Editing a nanobody against a bacterial response regulator receiver domain

Target, a bacterial response regulator receiver domain-containing protein: MTQLKRILHIDDDDDIREIVGIALRDVGGFELAQGSAGKDAAGIARDFRPDLVILDMMMPHMDGRATLEALRAEPGLEDVPAIFMTAKTGGEIDGVAADSGAIAVITKPFDVMTLCDEVQDAWSRCGEARRAG

Starting binder, a nanobody: QVQLQESGGGLVQPGGSLRLSCAASGDISRFLLSGWYRQSPGKQRELVATILRSGVENHVYSVKGRFTISRENAKNAWYLQMNSLKPEDTGVYYCHALRKRREQSWGQGTQVTVSS

The predicted pose of the binder on its target:
């Protein structure tokens, strides 16, 4: 894995996209592209070429799992790391990350000032796991 | 550069209310966000609530419906109205601001104690 630079975020909630924008772009210093629907993700990713995708779990018409599948069908993104975001807690999220191949699940609400650290930690764990293999 | 000072903390019985105020030494109208954190005994500092320049709010679940954040740009201040206080709300409350990318400010903290 290379250095984390470009993050794609998909969430249908305008408020969440604004909060994540501050958390990742302004606090974390990442390059961030955002979309409001799962159907738009692949097109954005084709041009943006993200290192990591962050997907809302529950979106109308095309949820986070389906969005990740569509993203990983794009040439060059077959193994793109993903983080899911959810309002669910505890056992309601059991198995979702493991079944979909996401590297982490982040619950909403999250701390705007530390989200970037959570994302960076998940990225670093993913890189270490691949090396240890 | 911008200095933040909390006020309004104190001792209150369970079920009571307090209103915290954060006074800033300068213009807050362009702050990206303004907020409140707390640190309970033996725990790490945690987010309580934030309000963005746009007015979008973010609260942790444990205070949702009981606490309200508000911001008064004209007075260079923001507030935390705390209702239905519980013993687990006890802690030091810090106001916090992000002026622009990576320029954050913290207050010194005010003690809130909820005890019978």
């Amino acid at each position: 894995m290379t250095q984390l630079k470009r993050i794609l975020h998909i969430d249908d909630d305008d408020d969440i996209r604004e909060i994540v924008g501050i958390a990742l772009r302004d606090v974390g210093g990442f390059e961030l592209a955002q979309g409001s629907a799962g159907k738009d993700a692949a097109g954005i990713a084709r041009d943006f070429r993200p290192d990591l995708v962050i997907l809302d779990m529950m979106m109308p018409h095309m949820d986070g799992r389906a969005t990740l599948e569509a993203l990983r069908a794009e040439p060059g993104l077959e193994d793109v790391p993903a983080i899911f975001m959810t309002a669910k807690t505890g056992g309601e999220i059991d198995g979702v990350a493991a079944d979909s191949g996401a590297i982490a699940v982040i619950t909403k609400p999250f701390d705007v000032m530390t989200l970037c650290d959570e994302v960076q930690d998940a990225w670093s764990r993913c890189g270490e796991a691949r090396r240890a293999g | 550069q911008v200095q933040l000072q909390e006020s309004g903390g104190g001792l209150v019985q369970p079920g009571g209310s307090l209103r915290l105020s954060c006074a800033a030494s300068g213009d807050i109208s362009r702050f990206l966000l303004s907020g409140w954190y707390r640190q309970s005994p033996g725990k790490q500092r945690e987010l309580v609530a934030t309000i963005l320049r746009s007015g979008v709010e973010n609260h942790v679940y444990s205070v949702k419906g009981r606490f309200t954040i508000s911001r008064e740009n004209a007075k260079n201040a923001w507030y935390l109205q705390m209702n239905s206080l519980k013993p687990e709300d006890t802690g030091v409350y810090y106001c916090h601001a992000l002026r622009k990318r990576r320029e954050q400010s913290w207050g010194q903290g005010t003690q809130v104690t909820v005890s019978s």

The target site combines a helical stretch, carrying acidic Asp15, Glu18 and Asp26 beside hydrophobic Ile19, Ile22 and Val27, with a loop running from Pro109 to Met113. The nanobody meets it with its three CDR loops and several framework residues. Numbering is sequential along each chain and follows no antibody scheme. All structures and binding outcomes here are computed, not measured. Each round edits the baseline, the best binder so far.

Q: In round 1, does leucine 33 to phenylalanine make a poorer binder than the starting design?

A: Yes, it is predicted to be poorer, and leucine stays. This CDR1 leucine rests against target Val112, whereas the ring meets Ile22 and Met113 instead, apparently an unfavorable exchange.

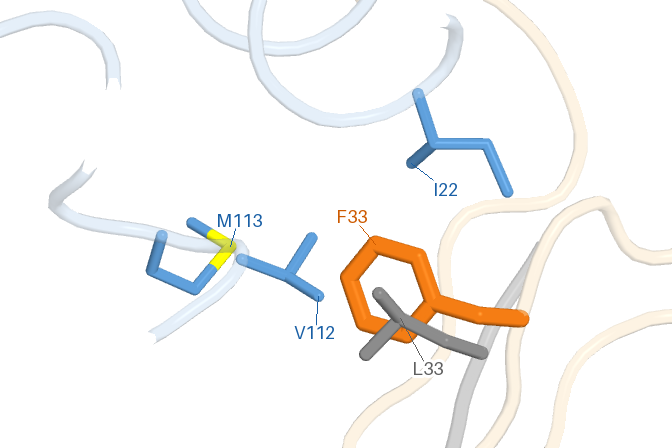
Leucine 33 (gray) to phenylalanine (orange), with target Ile22, Val112 and Met113 in blue. Each close-up shows one of several predicted models, with close polar atoms joined by dashes; the discussion ignores those that don't recur across predictions.

Q: In round 2, any binding benefit from serine 54 to histidine?

A: None. It is a predicted liability and is dropped. Either side chain hydrogen-bonds from CDR2 to target Glu18, so the contacts do not explain the loss.

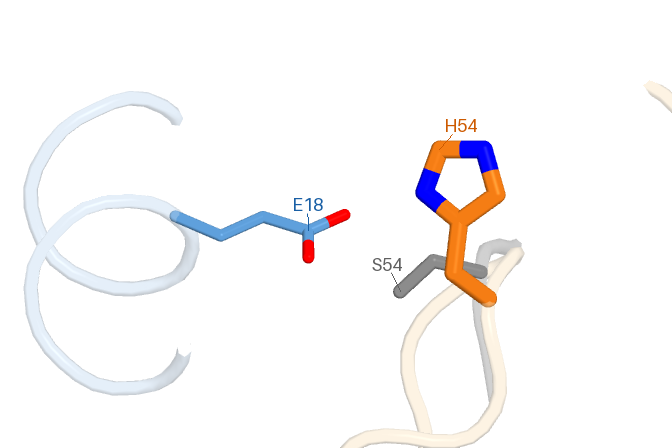
Serine 54 to histidine, beside target Glu18.

Q: Please excuse the basic question, but what does arginine 101 to phenylalanine do to affinity in round 3?

A: It leaves predicted affinity about the same, so the baseline stands. The CDR3 ring keeps arginine's contact with target Asp26 and adds Gly29, while binder Arg102 gains a hydrogen bond to the target's Gly28 backbone. These additions bring no clear advantage.

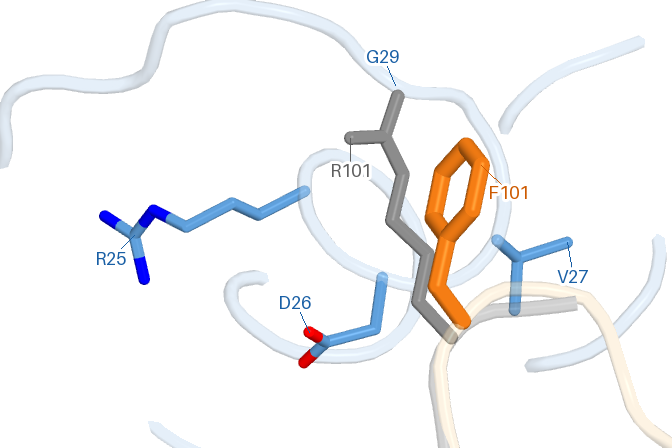
Arginine 101 to phenylalanine, near target Asp26 and Gly29.

Q: Could you help me understand how arginine 102 to lysine affects recognition in round 4?

A: Modelled recognition looks essentially the same, and arginine stays. It only grazes target Asp26 through Gly29, and lysine makes no lasting contact, so there is probably little to lose here.

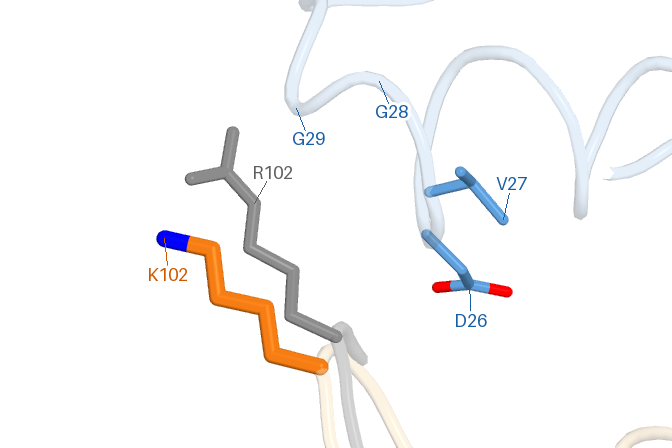
Arginine 102 to lysine, alongside target Asp26 through Gly29.

Q: Round 5 combines serine 54 to glutamine with leucine 98 to tyrosine. Is this variant a poorer binder than the baseline?

A: Yes, far poorer in prediction, and neither edit is kept. In the baseline, Ser54 hydrogen-bonds to target Glu18, and Leu98 in CDR3 brushes target Ile22, Val27 and Met113. The variant cannot be placed reliably on the target. Crowding is possible, but neither edit can be singled out.

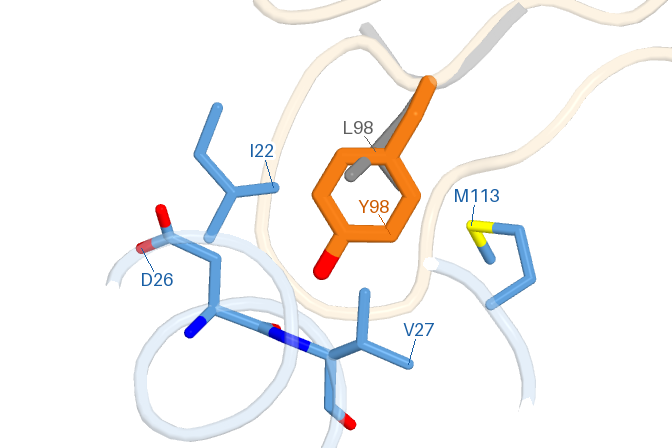
Leucine 98 to tyrosine, laid onto the baseline pose near target Ile22, Val27 and Met113.

Q: Does round 6, leucine 32 to glutamate, bring any binding benefit?

A: No, it is a predicted liability, so leucine remains. Leu32 in CDR1 lies against target Asp26. Glutamate holds no steady contact and the binder shifts, plausibly because the two negative charges repel.

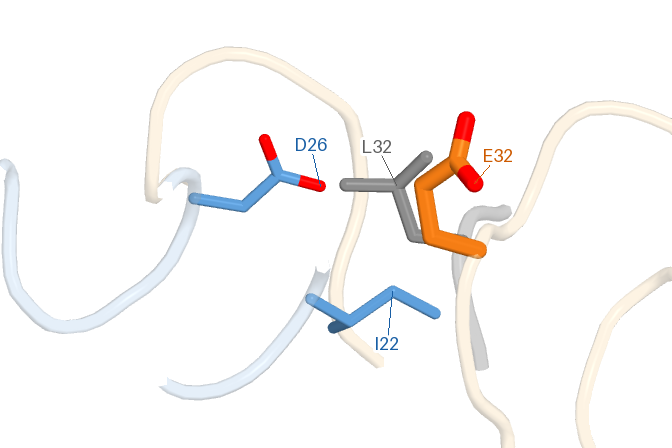
Leucine 32 to glutamate, near target Ile22 and Asp26.

Q: What does arginine 101 to tryptophan do to affinity in round 7?

A: It reduces predicted affinity and is discarded. Tryptophan keeps the contact with target Asp26 and adds Gly29, just as phenylalanine does without penalty. The contacts leave the difference unexplained, though the larger ring may fit less easily.

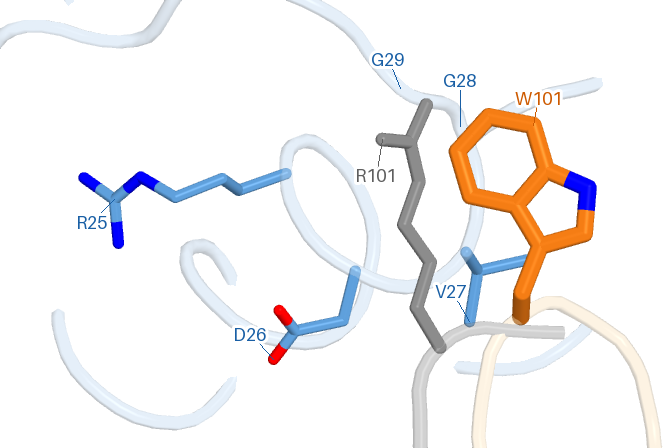
Arginine 101 to tryptophan, alongside target Arg25 through Gly29.

Q: I wonder, how does leucine 52 to alanine affect recognition in round 8?

A: Predicted recognition is essentially unchanged, and the baseline stands. Leu52 in CDR2 presses against target Glu18, Ile19 and Ile22, which alanine scarcely reaches. Other binder residues may compensate, as Leu33 now meets target Ile22 and Val56 meets target Glu18.

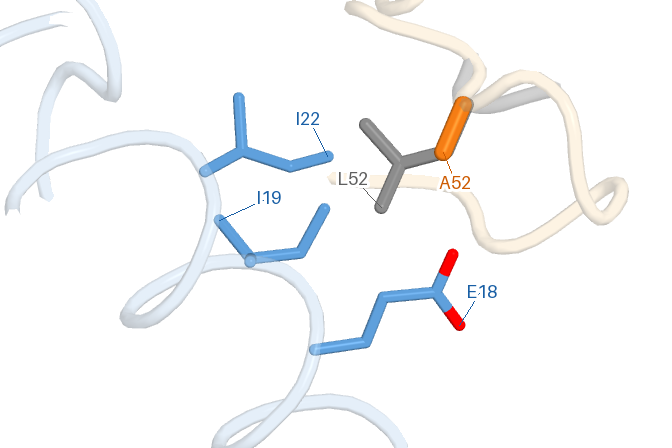
Leucine 52 to alanine, facing target Glu18, Ile19 and Ile22.

Q: Round 9 combines leucine 52 to threonine with arginine 101 to phenylalanine. Is the result a poorer binder?

A: No, it is predicted to bind better and becomes the baseline. Thr52 gives up target Ile19 but still touches Ile22 and Glu18, adding a hydrogen bond to the latter. Phe101 again meets target Asp26 and Gly29. Binder Val56 gains contact with target Glu18, while binder Arg102 settles against target Val27 and bonds to the Gly28 backbone. Since Phe101 alone is neutral, the gain probably needs threonine, whose hydroxyl suits an acidic neighbor, although the edits may cooperate.

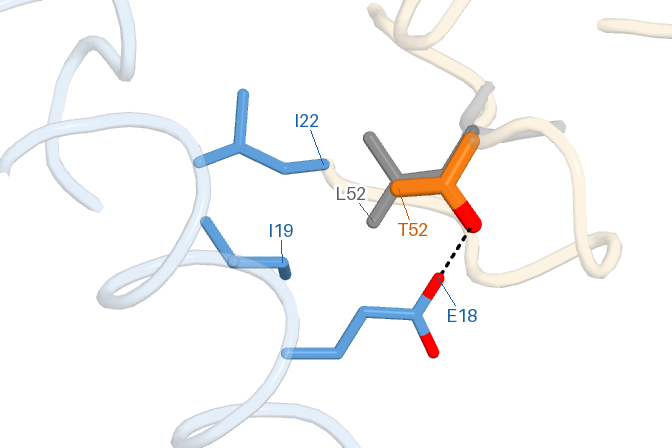
Leucine 52 to threonine, facing target Glu18, Ile19 and Ile22.

Q: In round 10, any binding benefit from threonine 52 to valine with arginine 102 to isoleucine?

A: None. The pair is a severe predicted liability and is dropped. No trustworthy pose emerges. Valine lacks threonine's hydroxyl for bonding to target Glu18, and isoleucine removes an arginine that now hydrogen-bonds to the target backbone from Asp26 to Gly28. Either change could be responsible.

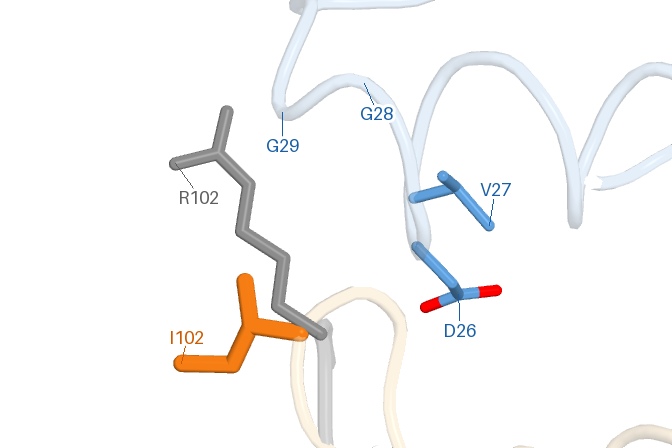
Arginine 102 to isoleucine, laid onto the baseline pose beside target Asp26 through Gly29.

Q: What does leucine 33 to phenylalanine do to the current baseline's affinity in round 11?

A: It reduces predicted affinity sharply, so leucine stays. The ring retains leucine's contact with target Val112 and adds Ile22, which does not account for so large a fall.

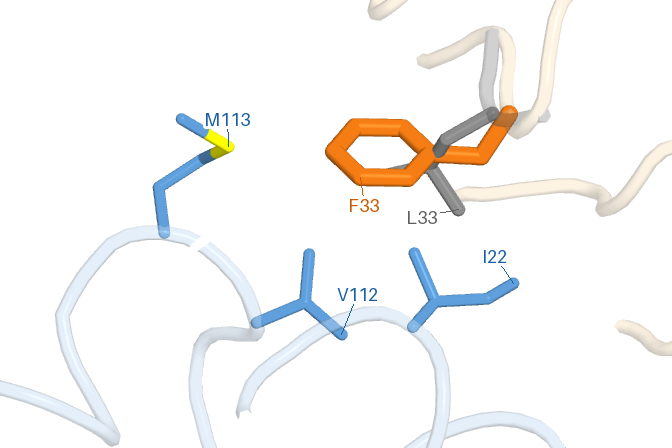
Leucine 33 to phenylalanine, near target Ile22, Val112 and Met113.

Q: Could you explain how round 12, leucine 32 to phenylalanine with leucine 98 to asparagine, affects recognition?

A: Modelled recognition suffers greatly, and both leucines remain. Leu32 leans on target Asp26, while Leu98 skims target Ile22, Asp26, Val27 and Met113. The variant's placement is uncertain, so extra bulk at 32 and a polar group in mostly hydrophobic surroundings at 98 are only possible causes.

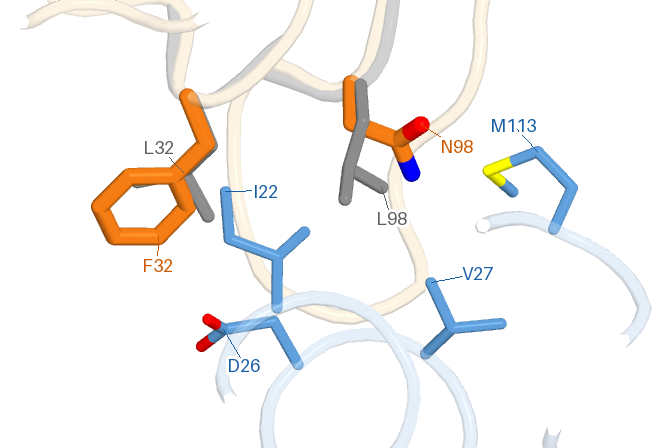
Leucine 98 to asparagine and leucine 32 to phenylalanine, laid onto the baseline pose near target Ile22, Asp26, Val27 and Met113.

Q: In round 13, is the asparagine 58 to histidine variant a poorer binder than the baseline?

A: No, it is a better predicted binder and is carried forward. This CDR2 position keeps its contact with target Ile19 and its hydrogen bond to the Phe110 backbone. The ring also lies against target Pro109, Phe110 and Val112, and binder Leu33 gains target Ile22. Histidine seems to suit the spot by adding a flat packing surface without sacrificing the bond.

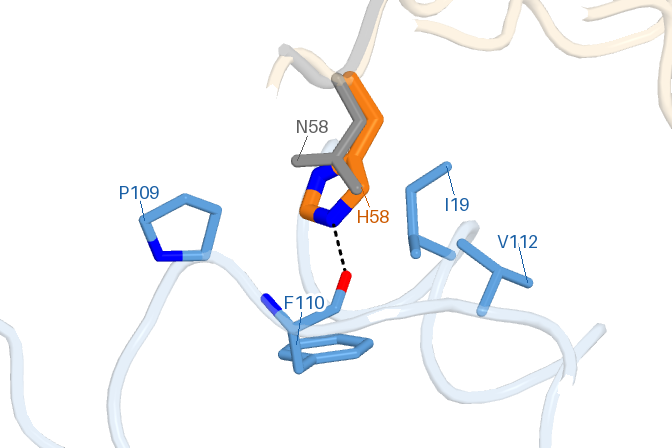
Asparagine 58 to histidine, among target Ile19, Pro109, Phe110 and Val112.

Q: In round 14, any binding benefit from leucine 33 to phenylalanine?

A: Yes, a predicted benefit, and the edit joins the baseline. Where leucine touches target Ile22 and Val112, the ring also reaches Ile19 and Met113, bridging helix and loop. Binder Leu32 gains target Ile22, and binder Thr50 gains target Val112. Only His58 distinguishes this variant from that of round 11, which suggests that it helps seat the ring in this hydrophobic patch.

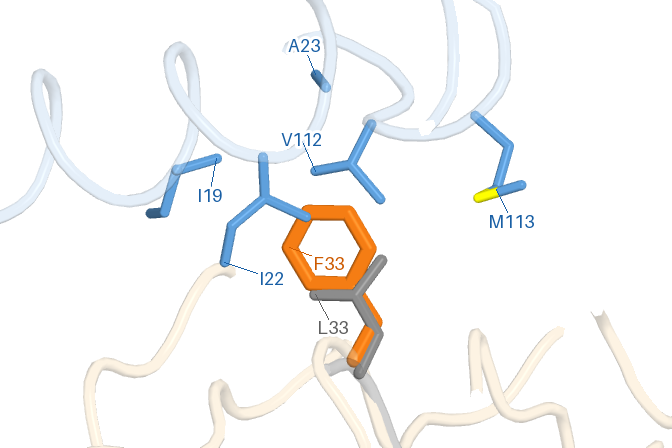
Leucine 33 to phenylalanine, among target Ile19, Ile22, Val112 and Met113.

Q: What do phenylalanine 33 to tyrosine and phenylalanine 101 to glycine together do to affinity in round 15?

A: They greatly reduce predicted affinity and are discarded. Tyr33 keeps target Val112 and Met113 but loses Ile19 and Ile22, and Gly101 lets go of target Asp26 and Gly29. Binder Leu32 also loses target Ile22, while binder Thr50 and His58 lose target Val112. A hydroxyl may be unwelcome in the hydrophobic patch, and glycine may loosen CDR3, but their effects cannot be separated.

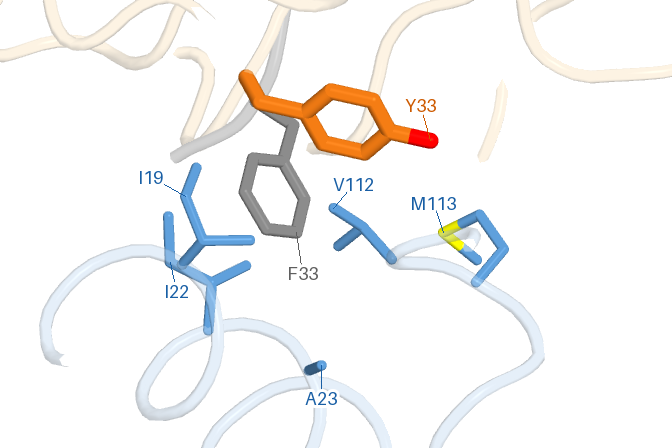
Phenylalanine 33 to tyrosine, among target Ile19, Ile22, Val112 and Met113.

Q: Could you help me understand how serine 54 to valine affects recognition in round 16?

A: Predicted recognition suffers badly, so serine stays. The variant finds no convincing pose. Valine's side chain cannot hydrogen-bond to target Glu18, and since histidine keeps that bond yet also fares worse, serine's small size may matter too.

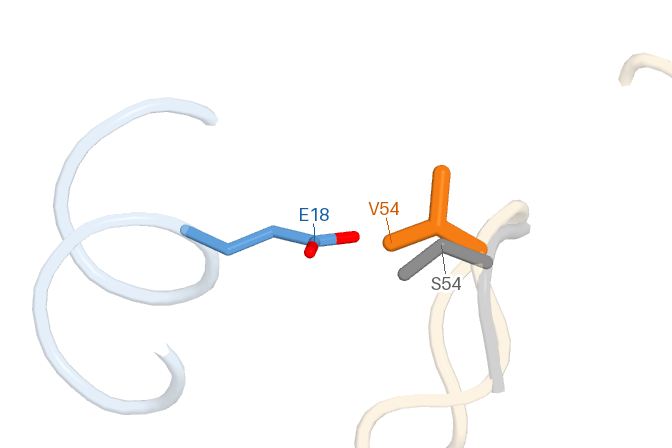
Serine 54 to valine, laid onto the baseline pose beside target Glu18.

The best design overall comes from round 14 and carries Phe33, Thr52, His58 and Phe101. Its interface is modelled with confidence, and it is predicted to bind far better than the start.

Final sequence: QVQLQESGGGLVQPGGSLRLSCAASGDISRFLFSGWYRQSPGKQRELVATITRSGVEHHVYSVKGRFTISRENAKNAWYLQMNSLKPEDTGVYYCHALRKFREQSWGQGTQVTVSS

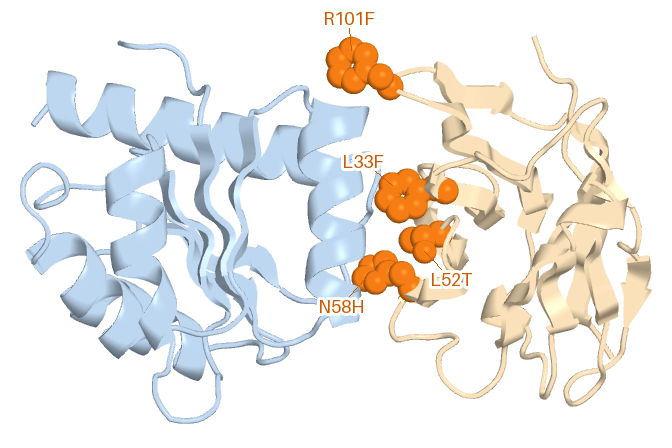
The whole final complex, with the target pale blue, the binder pale orange and side chains that differ from the start as orange spheres.

The predictions favor a binder that bridges the target's hydrophobic helix face and loop with phenylalanine at 33, provided histidine at 58 is there too, packing against the loop and bonding to its backbone. Around target Glu18, they favor small hydroxyl-bearing side chains at binder positions 52 and 54. Near target Asp26 through Gly29, they favor leucine at 32, accept phenylalanine at 101, and use Arg102 for hydrogen bonds to the backbone. Binder Leu98 covers target Val27 and Met113. Framework Tyr37 and Leu47 meet target Asp111, though neither is tested by an edit.

The predictions argue against an acid at binder position 32, larger side chains at 54 and tryptophan at 101. Tyrosine at 33, glycine at 101, replacing Leu98 and removing the polar groups at 52 and 102 also look risky, but that evidence comes only from paired edits. Position 33 shows that a rejected edit can deserve another try once the surrounding interface changes.